A nanobody against a DUF4142 domain-containing protein

The target is a DUF4142 domain-containing protein from Rhodanobacteraceae. Its site combines a helical surface with the short tail that ends the chain. All structures and binding outcomes described here come from computation, not measurement.

Target sequence: MRTFASLIIALFLAGTASAESARSSAADTDFVRKASSGNLTEIALGKLAADQASSDDVKKYAAQMVIDHSRSNEQLGKLAGSKGIQIATAPDVAQQQDIDRLKGLDGANFDRAYSDLMLRSHKLTSGLYELEATKGEDTEIRAFAHDTLPLLREHEKLADSLPPF

Starting nanobody sequence: QLQLVESGGGLVQAGGSLRLSCTASGSASAMGWFRQGPGKEREFVASIRVGSGNTYYADSVKGRFTISRDNAKNTLYLQMNSLKSEDTAVYYCAAVTFSPSDEIEIHWGKGTRVTVSS

Folding the sequences together gives this model.
Amino acid sequence: MRTFASLIIALFLAGTASAESARSSAADTDFVRKASSGNLTEIALGKLAADQASSDDVKKYAAQMVIDHSRSNEQLGKLAGSKGIQIATAPDVAQQQDIDRLKGLDGANFDRAYSDLMLRSHKLTSGLYELEATKGEDTEIRAFAHDTLPLLREHEKLADSLPPF
Amino acid sequence: QLQLVESGGGLVQAGGSLRLSCTASGSASAMGWFRQGPGKEREFVASIRVGSGNTYYADSVKGRFTISRDNAKNTLYLQMNSLKSEDTAVYYCAAVTFSPSDEIEIHWGKGTRVTVSS
Repeated sequence: MRTFASLIIALFLAGTASAESARSSAADTDFVRKASSGNLTEIALGKLAADQASSDDVKKYAAQMVIDHSRSNEQLGKLAGSKGIQIATAPDVAQQQDIDRLKGLDGANFDRAYSDLMLRSHKLTSGLYELEATKGEDTEIRAFAHDTLPLLREHEKLADSLPPF
Repeated sequence: QLQLVESGGGLVQAGGSLRLSCTASGSASAMGWFRQGPGKEREFVASIRVGSGNTYYADSVKGRFTISRDNAKNTLYLQMNSLKSEDTAVYYCAAVTFSPSDEIEIHWGKGTRVTVSS
């Protein structure tokens, strides 16, 4: 069984193996996949809302989601690539069902469904990032989660500011 | 089915105050007040998100009306101050819920009448 102690000793013994490449845990890898899948979903929903939303406030919010989540996913992809971790290439099944459901809506019905989904999804996503920031084992993946949390909380606050009716 | 019961309507002089109440039989994610004046369409007055407590007001009532909620009593309030004749309407309580299939539903009360006399 390889322990963290063995990894530390290898570093002091002139690095017979790259110790830093072995620091990502299964939980860190799962976070990267879920975070990237979430980014792709937010980008898809934001583009959909640019076309289908009726409220200017919803359109402005959606445009911000496309910008911020595209940038975040690019950063996450570079980090994941440097560690040999694969990111998601598509929304997951439940996320795709949300996208498909919203495609079937228009006008005020779209605006309400999108705003509610954004509020609920960002609450869940903030929890995901908070868990990684506090419990993750890979120091760089933890830092990414920690540094992204303020943005996700601002997105949640903005979603909450969209009227519920 | 979620039940909404309004009360507190009545006749009041312009410049006066009135407080409306709405008791809900169950949980909602948001609640609000709408009104329908004589010969007019129903219009938004105010709303509150139950979780965050964020409030929203129509421009015509900002600064005069205050929406609030008592979580323990599952009761929504609308404090109406500086009432004007244009505030004369039937006031409806509304609530947003999600069905078991995660669809948004809007529920309506039967309304309470407010008449503002000059």

Numbering runs sequentially along each chain and follows no antibody scheme. The target's helices present charged residues, including R101, R112, D116, R120 and D160, while its tail, L162, P163, P164 and F165, has nonpolar side chains. In the starting design, binder F34, S47, A94 and V96 surround target F165, and binder A30 rests on target P164. Binder R49, S52, N54 and Y56 gather around target D160, and binder F98, D102 and I104 meet the helical surface. Each mutant is made from the best design so far, the incumbent, and compared with it.

Grafting R49E and S52D onto the starting design is predicted to loosen its grip. Binder R49 forms a salt bridge with target D160, hydrogen-bonds to the backbone of D160 and L162, and lies against L119 and P164. Binder S52 also hydrogen-bonds to target D160. The mutant has no reliable pose, plausibly because carboxylates now face a carboxylate. The starting design remains the incumbent.

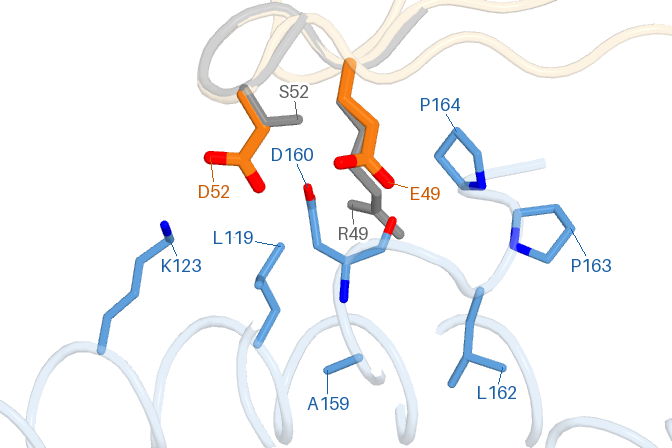
R49E and S52D are laid onto the earlier pose near target D160 and L162, with old side chains gray, new ones orange and target residues blue. Dashes in these pictures mark polar contacts in a single prediction; the discussion ignores those that don't recur across predictions.

R49I, S52Y, N54K and Y56D together give a worse predicted binder. All the original side chains hydrogen-bond to target D160, and binder Y56 also lies along the target from S161 to P164. Lysine could in principle pair with the aspartate, but apparently cannot make up for the dismantled network. No dependable pose emerges, and the mutations are dropped.

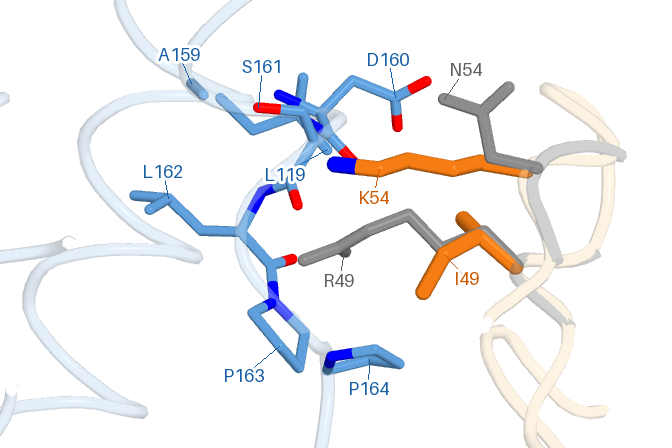
R49I and N54K are laid onto the earlier pose beside target D160, S161 and L162.

Against the incumbent, the mutant with R49S, S101Y, D102G and E105D is predicted to bind more poorly. It removes the side chains that form salt bridges with target D160 and R120, those of binder R49 and D102. Binder S101 and E105 have no steady contacts to lose. The missing charges are therefore the likelier cause, though the mutant cannot be placed with confidence. The incumbent stands.

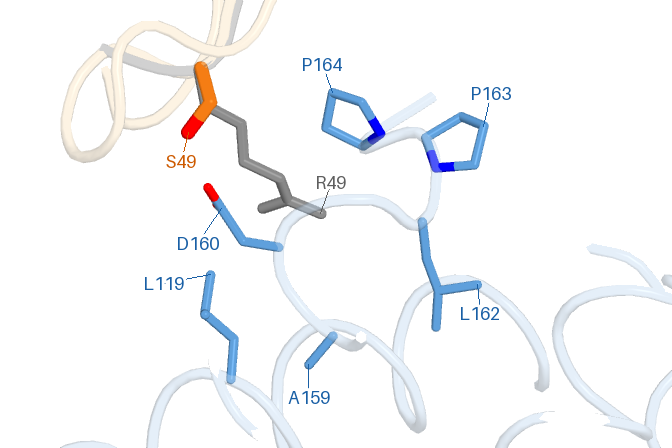
R49S is laid onto the earlier pose near target L119, D160 and P164.

With F98R, predicted binding goes up sharply. Binder F98 rests on target D116, whereas the new arginine lies against target R120, despite their like charges. Elsewhere, binder D102 and I106 gain contact with target R101 and R112 respectively, and binder R49 leaves target L119. Arginine may suit the neighborhood of the target's acidic D116 better than a phenyl ring does, though its own contacts here do not explain so large a gain. This mutant becomes the incumbent.

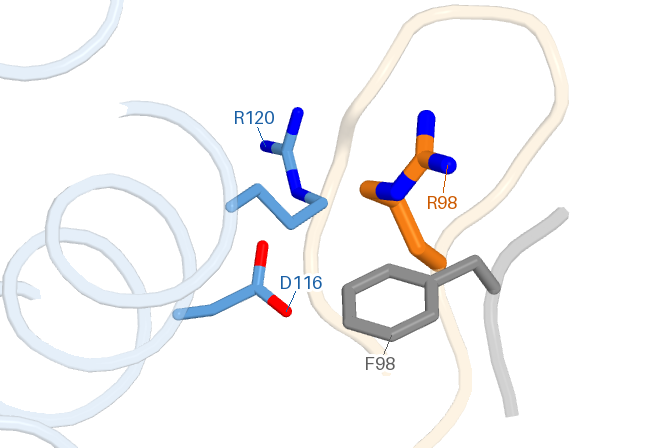
F98R is shown with target D116 and R120.

The binder is changed by I106W, and severe impairment of binding is predicted. Binder I106 fits against target R112 and F165. An indole is probably too bulky for that space, and the mutant finds no convincing pose. Isoleucine is kept.

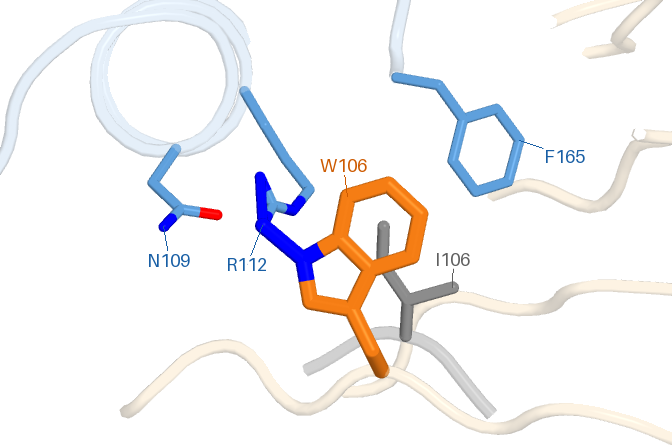
I106W is shown with target N109, R112 and F165.

Introducing A30Y into the incumbent greatly loosens its modelled grip. The methyl group of binder A30 sits against target P164, and so close an approach probably leaves little room for a ring. The tyrosine mutant cannot be placed reliably, and alanine stays.

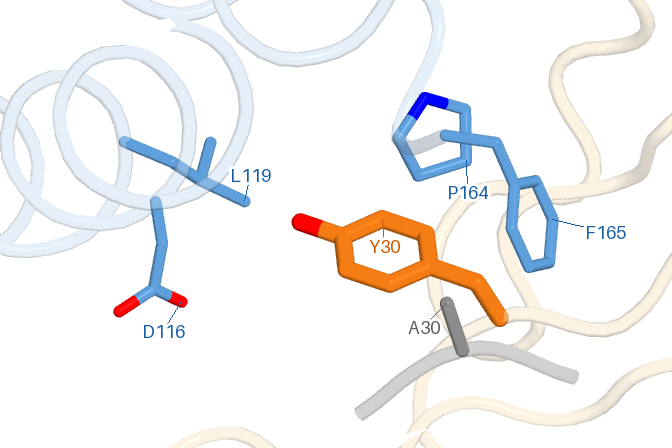
A30Y is shown with target L119, P164 and F165.

G32V makes a far worse predicted binder and is discarded. Binder G32 only grazes target F165, yet with valine there is no trustworthy pose. Glycine may contribute by leaving space for the target's phenyl ring, which a branched side chain would crowd.

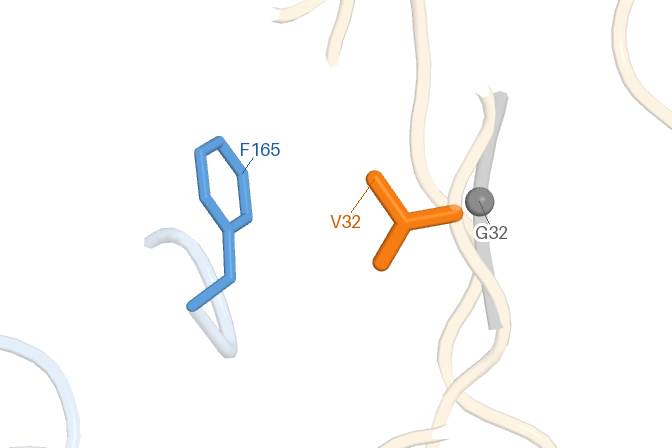
G32V is shown with target F165.

Relative to the incumbent, A30Y, M31T, G32V and I104E are expected to leave a much poorer binder, and none is kept. The mutant repeats two mutations that are each harmful alone, and its pose is again uncertain. Binder M31 only brushes target F165, while binder I104 lies on target R112, A113 and D116. Glutamate there might repel the aspartate, but its effect cannot be separated from the rest.

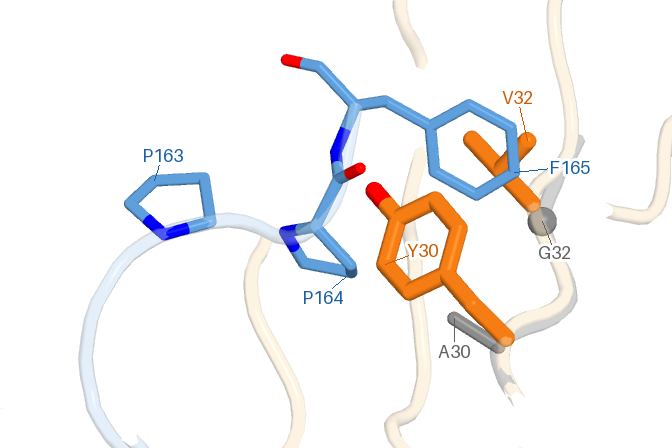
A30Y and G32V are laid onto the earlier pose near target P163, P164 and F165.

With R98F and D102E, computed binding falls steeply. The restored phenylalanine lies against target D116 and R120. Binder D102, although close to the like charge of target D98, rests on target R101 and makes a backbone hydrogen bond with it; glutamate scarcely reaches that arginine. Undoing the favorable F98R probably explains much of the loss, and the weakened contact may add to it. The incumbent is unchanged.

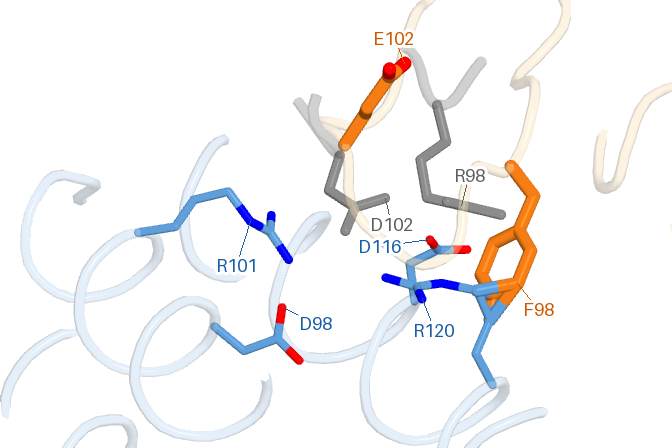
R98F and D102E are shown with target D98, R101, D116 and R120.

The binder receives G32A, Y56F, A94R and D102S, and the predicted result is heavily impaired binding. In the incumbent, binder G32 and A94 border target F165, binder Y56 touches target P163, and binder D102 engages target R101. Forcing a long, charged arginine against the target's phenyl ring is a plausible cause, but without a reliable pose or separate mutants the blame cannot be assigned. The set is dropped.

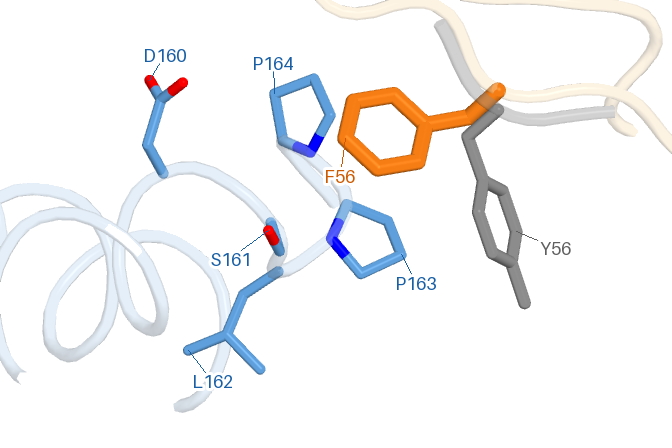
Y56F is shown with the target stretch from D160 to P164.

Grafting D102Q and I104L onto the incumbent improves its predicted grip. Glutamine preserves the packing and backbone hydrogen bond with target R101, adds a hydrogen bond to R120, and removes a negative charge from beside target D98. Leucine keeps contact with target R112 and D116 but not A113. Binder R49 regains target L119 while losing its packing and backbone hydrogen bond at target D160. Relief of repulsion is a reasonable explanation, although leucine may share the credit. Both mutations are carried forward.

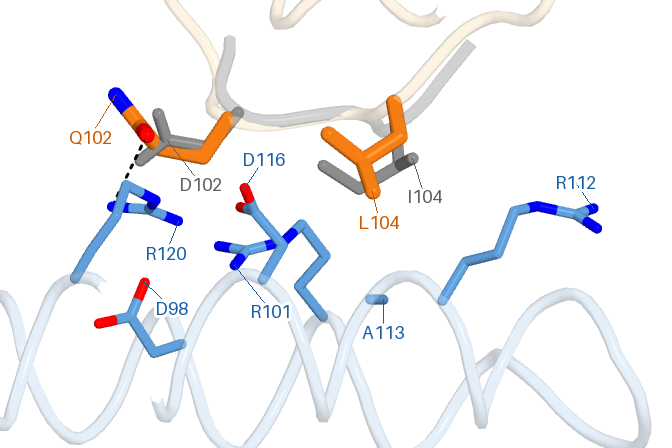
D102Q and I104L are shown with target D98, R101, R112, D116 and R120.

M31L, Y56F, V96L and E105I give a better predicted binder, which becomes the incumbent. Binder L96 reaches target P164 as well as F165, where valine meets only F165. Binder F56 loses the tyrosine's hydrogen bond to the backbone of target D160 but still lies along S161 to P164, suggesting that the ring matters more than the hydroxyl. Binder L31 still only skims target F165, and position 105 remains without a steady contact. Binder R49 recovers its packing and backbone hydrogen bond at target D160 but gives up the salt bridge. Fuller nonpolar coverage of the tail may account for the gain, though no mutation is isolated.

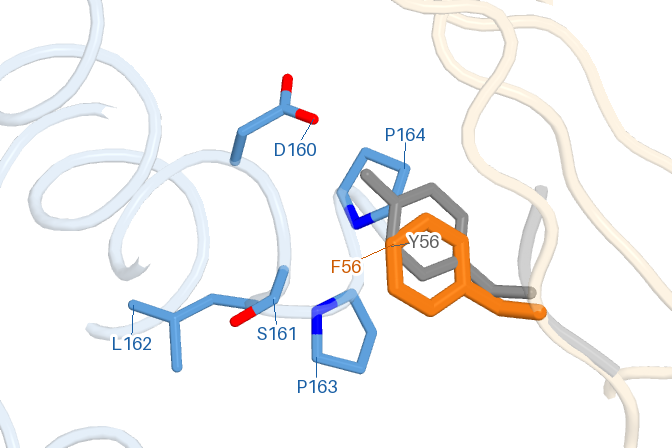
Y56F is shown beside target D160, S161, L162, P163 and P164.

Against this incumbent, A30V with R49L is predicted to make a far poorer binder. Leucine cannot supply the hydrogen bonds that binder R49 donates to the backbone of target D160 and L162, and valine adds bulk where alanine meets target P164. Either could explain why no dependable pose is found. Neither is kept.

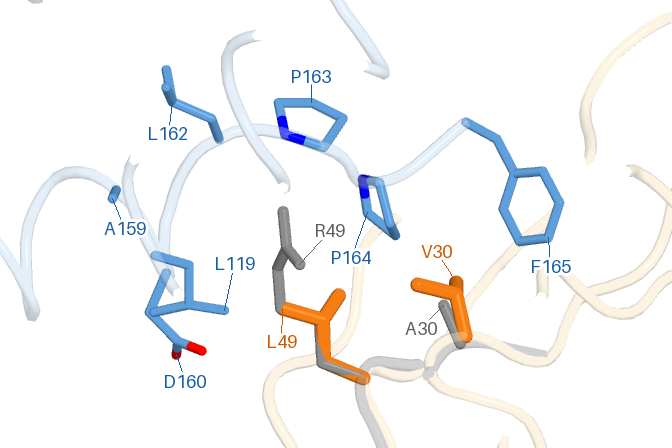
R49L and A30V are laid onto the earlier pose near target L119, D160, L162 and P164.

With A30V, A94Q, L96N and S101E, modelled binding goes far down. Valine still touches target P164, but glutamine loses the alanine's contact with F165, and asparagine trades the leucine's packing on both for a hydrogen bond to the P164 backbone. Target F165 leaves binder F34 and S47 for binder F44, suggesting that a more polar pocket displaces the ring. Target R101 also loses its faint contact with binder position 101 and its backbone hydrogen bond with binder Q102. The incumbent stands.

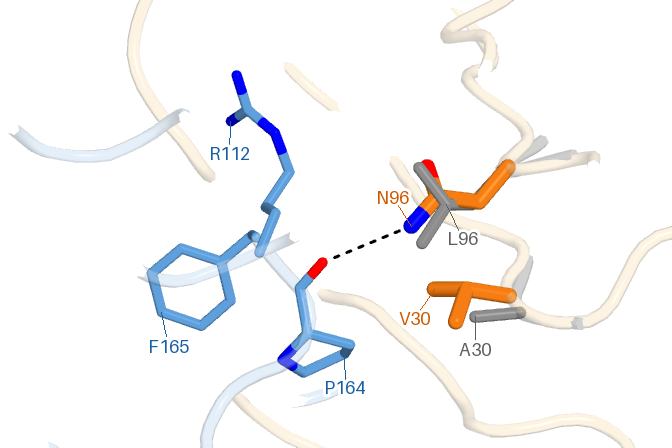
L96N and A30V are shown with target R112, P164 and F165.

The binder is changed by A30W, and a large loss of predicted binding follows. Tryptophan touches target F165 as well as P164, but its neighbors pay for this. Binder L96 leaves both residues for target R112, and binder R49 loses target P164, although its salt bridge with D160 returns. Binder F44 also comes into contact with target F165. The indole seems to pry the tail from its seat, and the mutation is rejected.

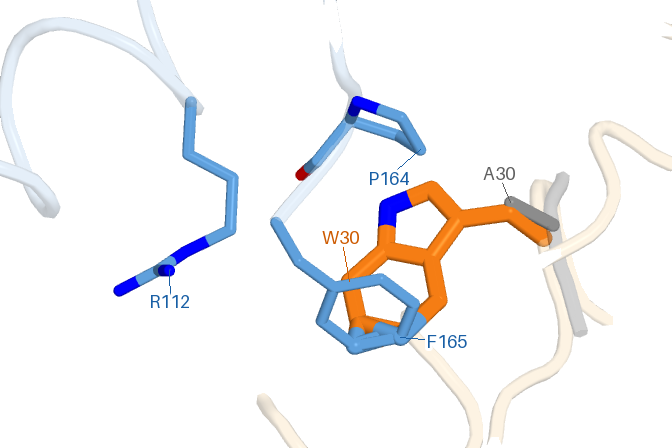
A30W is shown with target R112, P164 and F165.

The best design overall carries M31L, Y56F, V96L, F98R, D102Q, I104L and E105I. It is predicted to bind far better than the starting design, and its interface is modelled with confidence.

Final sequence: QLQLVESGGGLVQAGGSLRLSCTASGSASALGWFRQGPGKEREFVASIRVGSGNTFYADSVKGRFTISRDNAKNTLYLQMNSLKSEDTAVYYCAALTRSPSQELIIHWGKGTRVTVSS

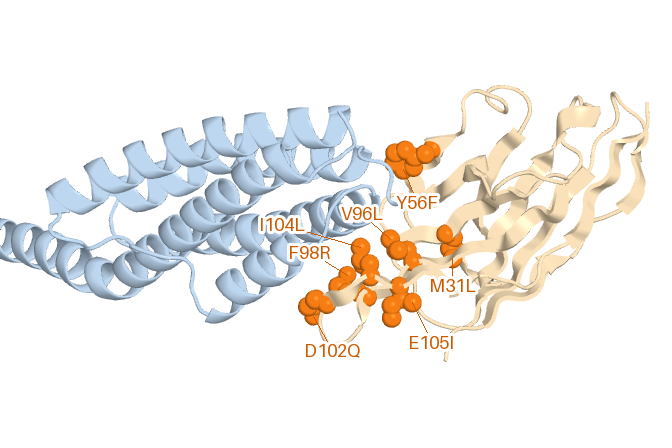
The final complex is shown with the target pale blue, the binder pale orange and side chains that differ from the start as orange spheres.

The predictions favor a close-fitting, largely nonpolar seat for target P164 and F165, built from binder A30, F34, S47, A94, L96 and I106, with the ring of binder F56 along the preceding stretch of tail. Binder positions 30 and 32 do best small, and position 106 prefers isoleucine to tryptophan. Around target D160 and L162, they favor hydrogen bonding from binder R49, S52 and N54; every mutant that replaces this arginine fares worse, though always alongside other mutations.

On the helical surface, the clearest predicted gain comes from binder R98, which in the final design forms a salt bridge with target D116 and lies against R120. Neutral, polar Q102 and aliphatic L104 on the binder are favored as a pair. The changes to avoid are bulk that crowds the target's tail and, on the evidence of combined mutations, acidic side chains facing target D160 and new polar or charged ones in the pocket for target F165.